# Nanobody mutations against a ChsH2 OB-fold protein

The target is the ChsH2 C-terminal OB-fold domain-containing protein from Thermodesulfobacteriota.

Target sequence: MAEISDKDEVLFPELFNVDKEGRVRLVAGYSKESNNWTFPKYLADPVSFSDEVEERLLSPTGELHSFTVVRRSMPEFPVPYALALVDFPEGVRVMAQVETNDPEGLKIGQRMGVTVGTVKKSKDGKDVKSYKFVPVNN

Starting nanobody, numbered sequentially: DVQLQASGGGSVQAGGSLRLSCVASQNVSGFLSVGWYRQVPGSQRERVALILGSYKSYAGSVEGRFTISRDNAKNSIYLQMNNLKPEDSAVYYCRALDDGAYWGQGTQVTVSS

Predicted structure:
């Protein structure tokens, strides 16, 4: 169950939603004109204005396309961690860290859900939370 | 179907204050993710403030001056805007996220120097 409190520091809070049951869904852009999805809406198209693209929730799960285990990074990103590309049914590919105790045990093609977890440390050494992928059974 | 009605805009001198209100037609929209955005003609709509659960986030340009709040009993979202600057002039839109985003019609804020 994912939780965010008023004392947390959160990165990209506009890009995900947490419902009352703690389920996490990503917020994507959807164009009715083209029937096309993008993620993120605001970071991917600075020319596009909101009147042609609306926000919608992506499916709760997607398929692991690829990943890498990061073993060297900037100091605020404790290593090692898995960085994954996940394909959602809507036709978008999203990159995020994976919440796992075994980054090297990920299998391409496995189902991946979305959760909230620590993605980096702040300058004060506090956890900064955001969306992450998490392996799901079947 | 969720309808949002924004109000409270107007004209004010720099340094002044305004309080924007947004009333939702239904409580079902989930006061889980609500926010205020603004848009100047010719620019992208930008996030001003967001509530996600109990977490509040502000754009750097308004932090310390604006306060977002919600009153679930009144199905309302507020933006208290203090120490207003000419660059805050824009149409302000409230937003609520449920299965998709619902937007208010906007309320014009004009800050003169």
């Amino acid at each position: 169950m994912a939780e965010i409190s008023d004392k947390d520091e959160v990165l990209f809070p506009e890009l995900f939603n947490v419902d009352k049951e703690g389920r996490v869904r990503l917020v994507a852009g959807y164009s009715k004109e083209s029937n096309n999805w993008t993620f993120p809406k605001y970071l991917a198209d600075p020319v596009s204005f909101s009147d042609e693209v609306e926000e919608r929730l992506l499916s709760p799960t997607g398929e692991l396309h690829s990943f890498t285990v990061v073993r060297r990074s900037m100091p605020e990103f404790p290593v090692p961690y898995a960085l994954a590309l996940v394909d959602f049914p809507e036709g978008v590919r999203v990159m995020a860290q994976v919440e796992t105790n075994d980054p090297e045990g990920l299998k391409i093609g496995q189902r991946m859900g979305v959760t909230v977890g620590t993605v980096k440390k702040s300058k004060d050494g506090k956890d900064v939370k955001s969306y992450k992928f998490v392996p799901v059974n079947n | 179907d969720v309808q949002l009605q924004a109000s409270g805009g107007g004209s004010v001198q720099a340094g002044g204050s305004l309080r924007l209100s947004c009333v939702a037609s239904q409580n079902v929209s989930g006061f889980l993710s609500v926010g205020w955005y603004r848009q100047v003609p010719g620019s992208q709509r930008e996030r001003v403030a967001l509530i996600l659960g109990s977490y509040k986030s502000y754009a750097g340009s308004v932090e310390g001056r604006f306060t977002i709040s919600r009153d679930n009993a009144k199905n309302s979202i507020y933006l208290q805007m203090n120490n207003l600057k000419p660059e805050d002039s824009a149409v302000y839109y409230c937003r609520a996220l449920d299965d998709g985003a619902y937007w208010g019609q906007g309320t014009q804020v004009t800050v003169s120097s």

All structures and binding effects described here are computed predictions, not measurements.

## S33Y

With S33Y in CDR1, the modelled interaction gets weaker. Ser33 only grazes the target's Asn17, and the tyrosine mutant cannot be placed reliably on the target. Losing so marginal a contact hardly explains this, and the starting sequence is kept.

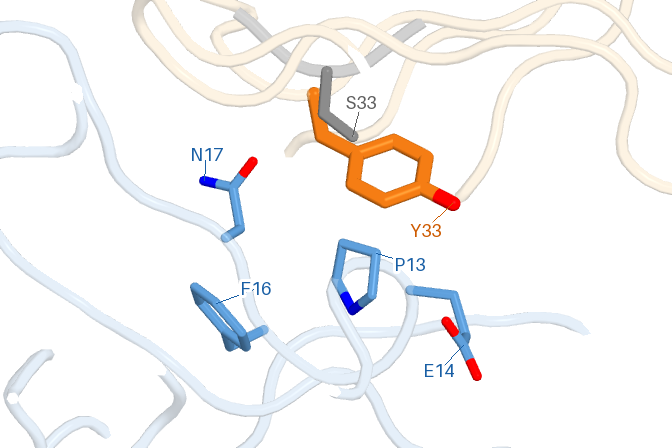
S33Y near the target's Pro13, Glu14 and Asn17, with the old side chain gray, the new one orange and target residues blue. These views use one predicted model apiece and draw its polar contacts as dashes; only those that persist from model to model count as bonds in the text.

## L32W and G100T

Combining L32W in CDR1 with G100T in CDR3 makes the modelled interaction much stronger. Leu32 rests against the target's Val18, Asp19 and Lys20, whereas the broad tryptophan ring covers a more hydrophobic patch: Ile4, Phe16, Asn17 and Val18. Gly100 brushes the target's Glu55 and Arg56, while Thr100 hydrogen-bonds to the Glu55 backbone.

The nanobody also shifts. Its Asp98 gains a backbone hydrogen bond to the target's Asn17, and its Asp99 pairs backbone to backbone with Leu57. In exchange, its Leu52 leaves the target's Phe16 and its Tyr55 leaves Pro13. Either mutation or both could drive the gain, and the pair enters the parent sequence.

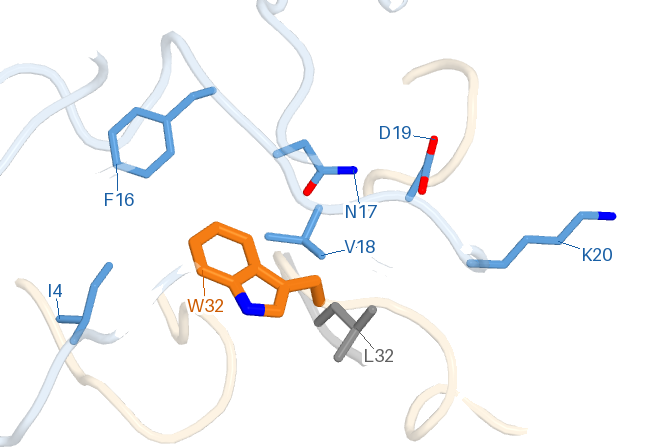
L32W with the target's Ile4, Phe16, Asn17, Val18, Asp19 and Lys20.

## R95V and L97H

The CDR3 mutations R95V and L97H leave the modelled interaction far weaker, with no dependable binding position. In the parent sequence, Arg95 forms a salt bridge with the target's Glu55, and Leu97 lies against Asn17 and Val27. Valine cannot pair with the acid and histidine is more polar than leucine, so both may contribute. Neither is kept.

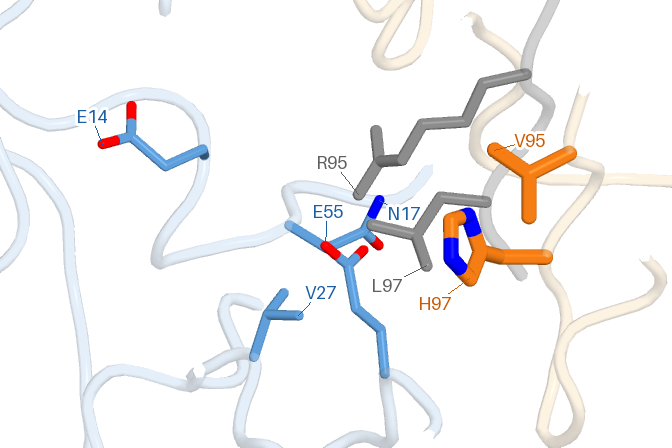
R95V and L97H near the target's Asn17, Val27 and Glu55.

## W32F and D99P

When W32F in CDR1 joins D99P in CDR3, the modelled interaction weakens sharply and the complex becomes uncertain. Phenylalanine offers less surface than Trp32 to the target's patch around Ile4 and Phe16. Proline lacks an amide hydrogen and restricts the backbone, which could upset Asp99's pairing with the target's Leu57. The effects cannot be separated, and both mutations are dropped.

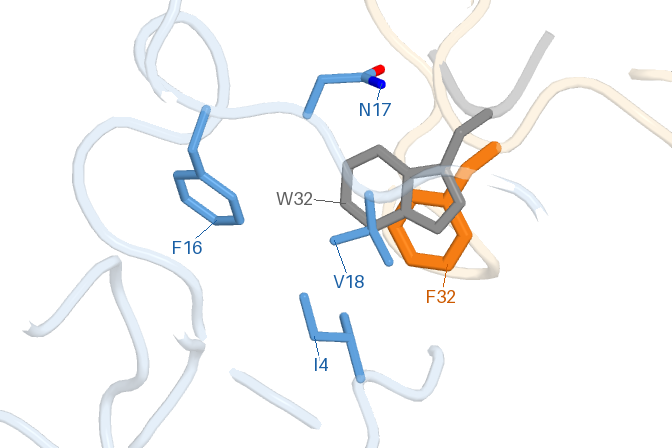
W32F beside the target's Ile4, Phe16, Asn17 and Val18.

## R95S

On its own, R95S makes the modelled interaction much weaker. Serine is too short and lacks the charge to replace the salt bridge to the target's Glu55, and no reliable pose emerges. This suggests that the ion pair anchors CDR3, so Arg95 stays.

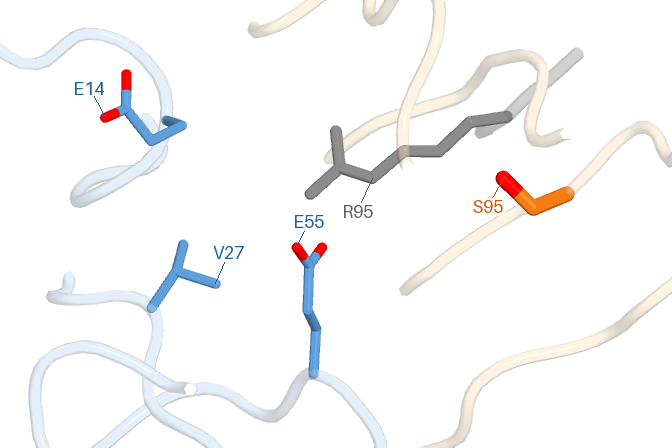
R95S near the target's Glu14, Val27 and Glu55.

## S33F

The modelled interaction gets stronger with S33F. Where serine skims the target's Asn17, the phenyl ring leans against Glu14, probably filling space at the target's short helix. The nanobody's Leu52 trades the target's Pro13 for Val10, and its Gln44 loses contact with the target's Leu43.

The similar tyrosine fares differently, but it is tested without Trp32 and Thr100, so either its hydroxyl or its surroundings could account for the contrast. Phe33 joins the parent sequence.

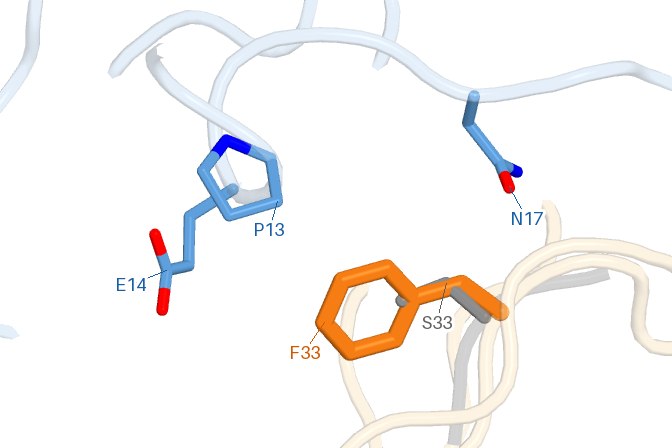
S33F with the target's Pro13, Glu14 and Asn17.

## Y55N and L97K

Pairing Y55N in CDR2 with L97K in CDR3 greatly weakens the modelled interaction and leaves the nanobody's position unresolved. Tyr55 spreads across the target's Ile4, Ser5, Asp8 and Val10 and hydrogen-bonds to the Asp8 backbone, an area asparagine is too small to cover. Lysine puts a charge where Leu97 meets the target's Asn17. Either could be responsible, and neither carries forward.

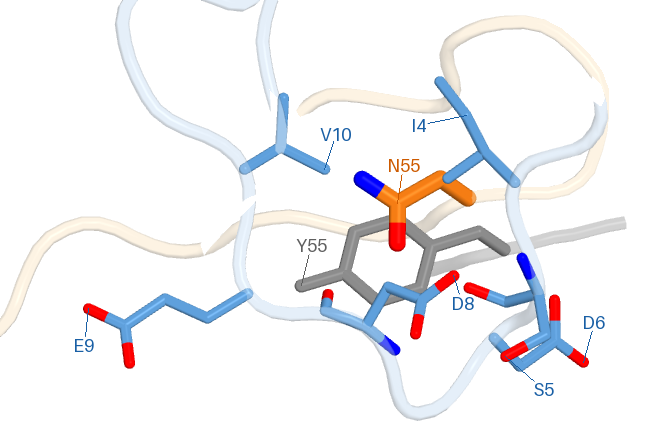
Y55N beside the target's Ile4, Ser5, Asp8 and Val10.

## L50I

L50I in CDR2 leaves the modelled interaction about the same. Leucine and isoleucine both touch the target's Pro13, whose nonpolar ring appears indifferent to where the side chain branches. The parent sequence retains Leu50.

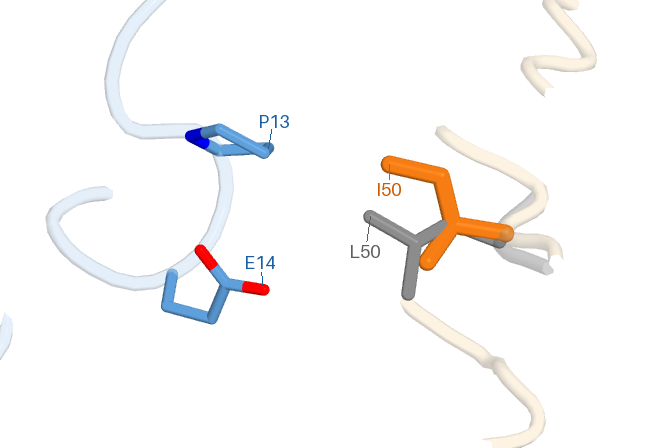
L50I next to the target's Pro13 and Glu14.

## F33P and D98Y

A far weaker modelled interaction follows from F33P in CDR1 with D98Y in CDR3, and the mutant has no trustworthy pose. Proline removes the aromatic ring that meets the target's Glu14 and may distort the nanobody's backbone. Tyrosine could in principle keep Asp98's backbone hydrogen bond to the target's Asn17, but its bulk may disturb the loop. The cause remains open, and both are discarded.

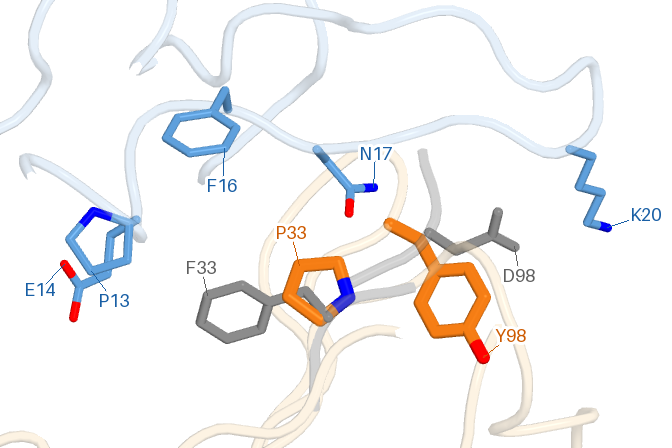
F33P and D98Y, laid onto the parent pose, near the target's Glu14, Asn17 and Lys20.

## S57M

Introducing S57M in CDR2 strengthens the modelled interaction. Ser57 has no consistent contact with the target, while methionine reaches its Val10 and Pro13. The long, flexible side chain probably helps by covering nonpolar surface that serine cannot reach. Met57 becomes part of the parent sequence.

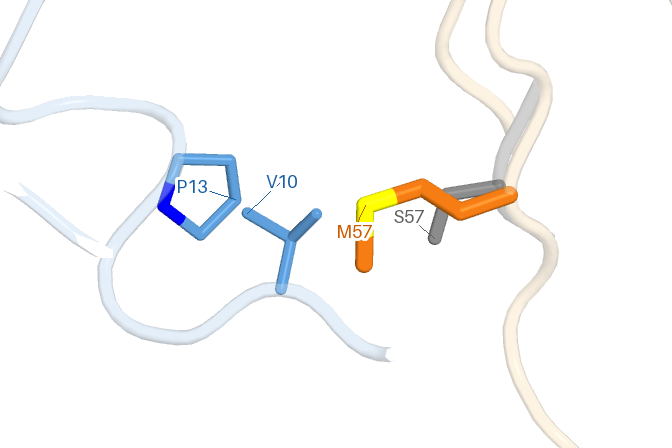
S57M with the target's Val10 and Pro13.

## L97I

With L97I in CDR3, the modelled interaction is essentially unchanged. Isoleucine keeps leucine's contact with the target's Asn17. The hydrogen bonds from the nanobody's Asp98 to Asn17 and from its Thr100 to the target's Glu55 disappear at no evident cost, so they may not be individually essential. Leu97 remains.

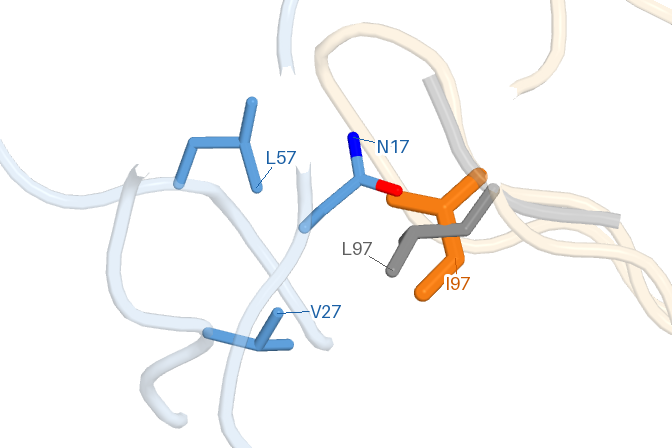
L97I near the target's Asn17, Val27 and Leu57.

## R95Y

R95Y weakens the modelled interaction severely, and no convincing complex forms. Tyrosine is large and can hydrogen-bond, but it cannot make a salt bridge with the target's Glu55. Alongside the serine and valine mutants, this suggests that the site needs arginine's charge and that bulk is no substitute. Arg95 is retained.

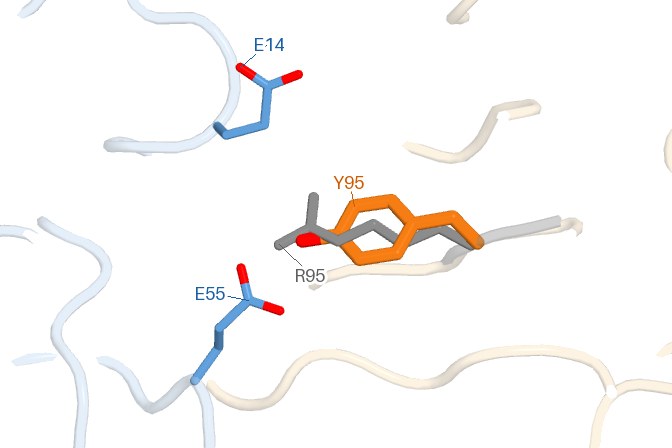
R95Y, laid onto the parent pose, near the target's Glu14 and Glu55.

## T100P

The modelled interaction becomes much weaker with T100P in CDR3. Thr100 hydrogen-bonds to the backbone of the target's Glu55, while proline has no donor and makes no lasting contact. The pose shifts, and the nanobody's Asp98 and Asp99 lose their backbone bonds to the target's Asn17 and Leu57. Because L97I loses the Thr100 bond without harm, a distorted loop is the likelier cause. Thr100 stays.

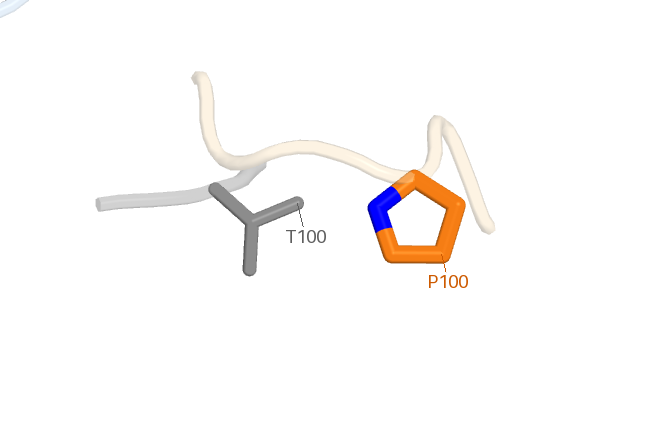
T100P, with the parent nanobody laid onto the mutant's pose and no target residue close enough to draw.

## L52Y

L52Y in CDR2 produces a much weaker modelled interaction, with no credible placement on the target. Leu52 sits against the target's Val10, which the nanobody's Tyr55 and Met57 also touch. A rigid ring with a polar tip may fit poorly in this shared space, and the mutation is set aside.

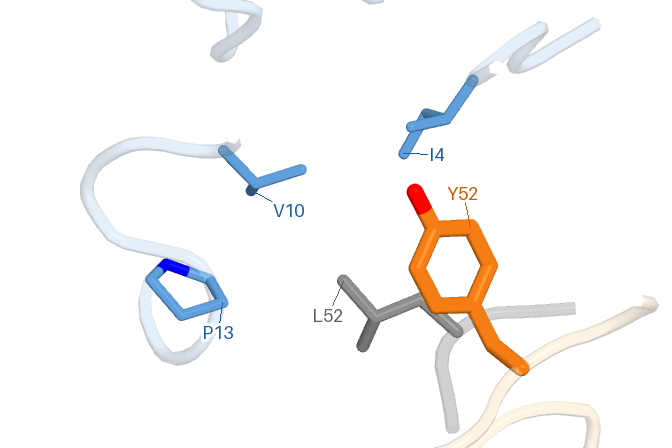
L52Y, laid onto the parent pose, beside the target's Ile4, Val10 and Pro13.

## L52Q

With L52Q, the modelled interaction is also far weaker and the pose uncertain. Glutamine is close to leucine in size but brings a polar amide to the target's Val10. Together, the two substitutions suggest that this site prefers a compact, fully nonpolar side chain. The parent sequence keeps Leu52.

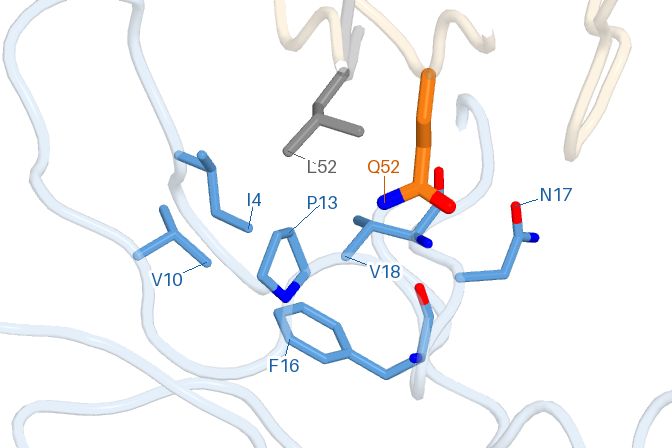
L52Q near the target's Ile4, Val10, Pro13 and Phe16.

## D99N and A101Y

The CDR3 pair D99N and A101Y makes the modelled interaction weaker. Asn99 preserves the backbone pairing with the target's Leu57. Tyr101 still touches the target's Glu55, reaches Val27 and hydrogen-bonds to the Glu14 backbone, but it loses Ala101's backbone bond to Glu55. Elsewhere, the nanobody's Leu52 regains the target's Pro13, and its Asp98 loses the bond to Asn17.

The new contacts may not make up for looser backbone pairing, although removing Asp99's charge could also matter. Neither mutation is kept.

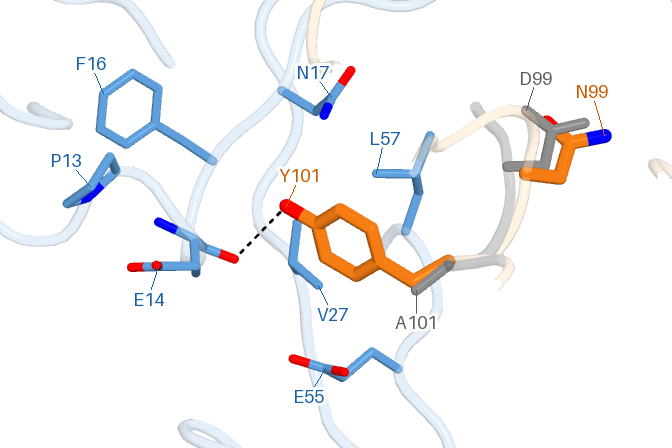
D99N and A101Y with the target's Glu14, Val27, Glu55 and Leu57.

## Final design

The best design carries L32W, S33F, S57M and G100T. Its modelled interaction is much stronger than that of the starting nanobody, and its interface is predicted with confidence.

Final sequence: DVQLQASGGGSVQAGGSLRLSCVASQNVSGFWFVGWYRQVPGSQRERVALILGSYKMYAGSVEGRFTISRDNAKNSIYLQMNNLKPEDSAVYYCRALDDTAYWGQGTQVTVSS

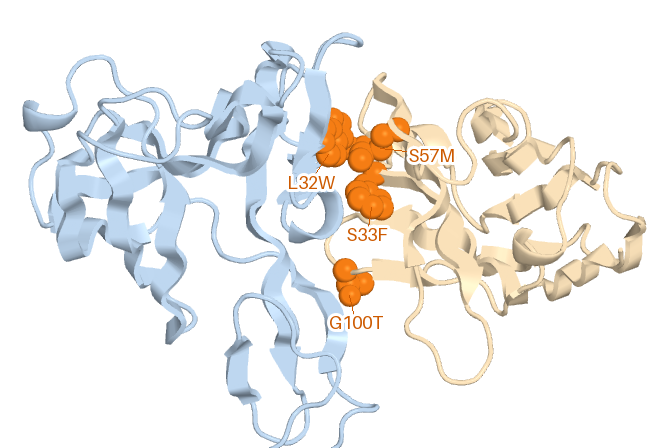
The final complex, with the target pale blue, the nanobody pale orange and the side chains that differ from the start as orange spheres.

## What the target wants

The predictions favor nonpolar coverage of the target's N-terminal region. In CDR1, that means Trp32 across the target's Ile4, Phe16, Asn17 and Val18, with Phe33 against Glu14. In CDR2, it means leucine or isoleucine at position 50, Leu52 and Met57 over the target's Val10 and Pro13, and Tyr55 along the stretch from Ile4 to Val10. The framework's Tyr37 and Arg47 supply a hydrogen bond and a salt bridge to the target's Glu14, though neither is tested by mutation.

In CDR3, the predictions favor Arg95 opposite the target's Glu55 and leucine or isoleucine at position 97 against Asn17. The nanobody's Asp98, Asp99, Thr100 and Ala101 form hydrogen bonds involving the backbone with the target's Asn17, Leu57 and Glu55, so the shape of this loop appears important.

The clearest changes to avoid are an uncharged residue at binder position 95, tyrosine or glutamine at 52, and proline at 100. Proline at 33 or 99, smaller residues at 32 or 55, polar residues at 97, asparagine at 99 and tyrosine at 98 or 101 are also suspect, but their predicted costs come only from double mutants.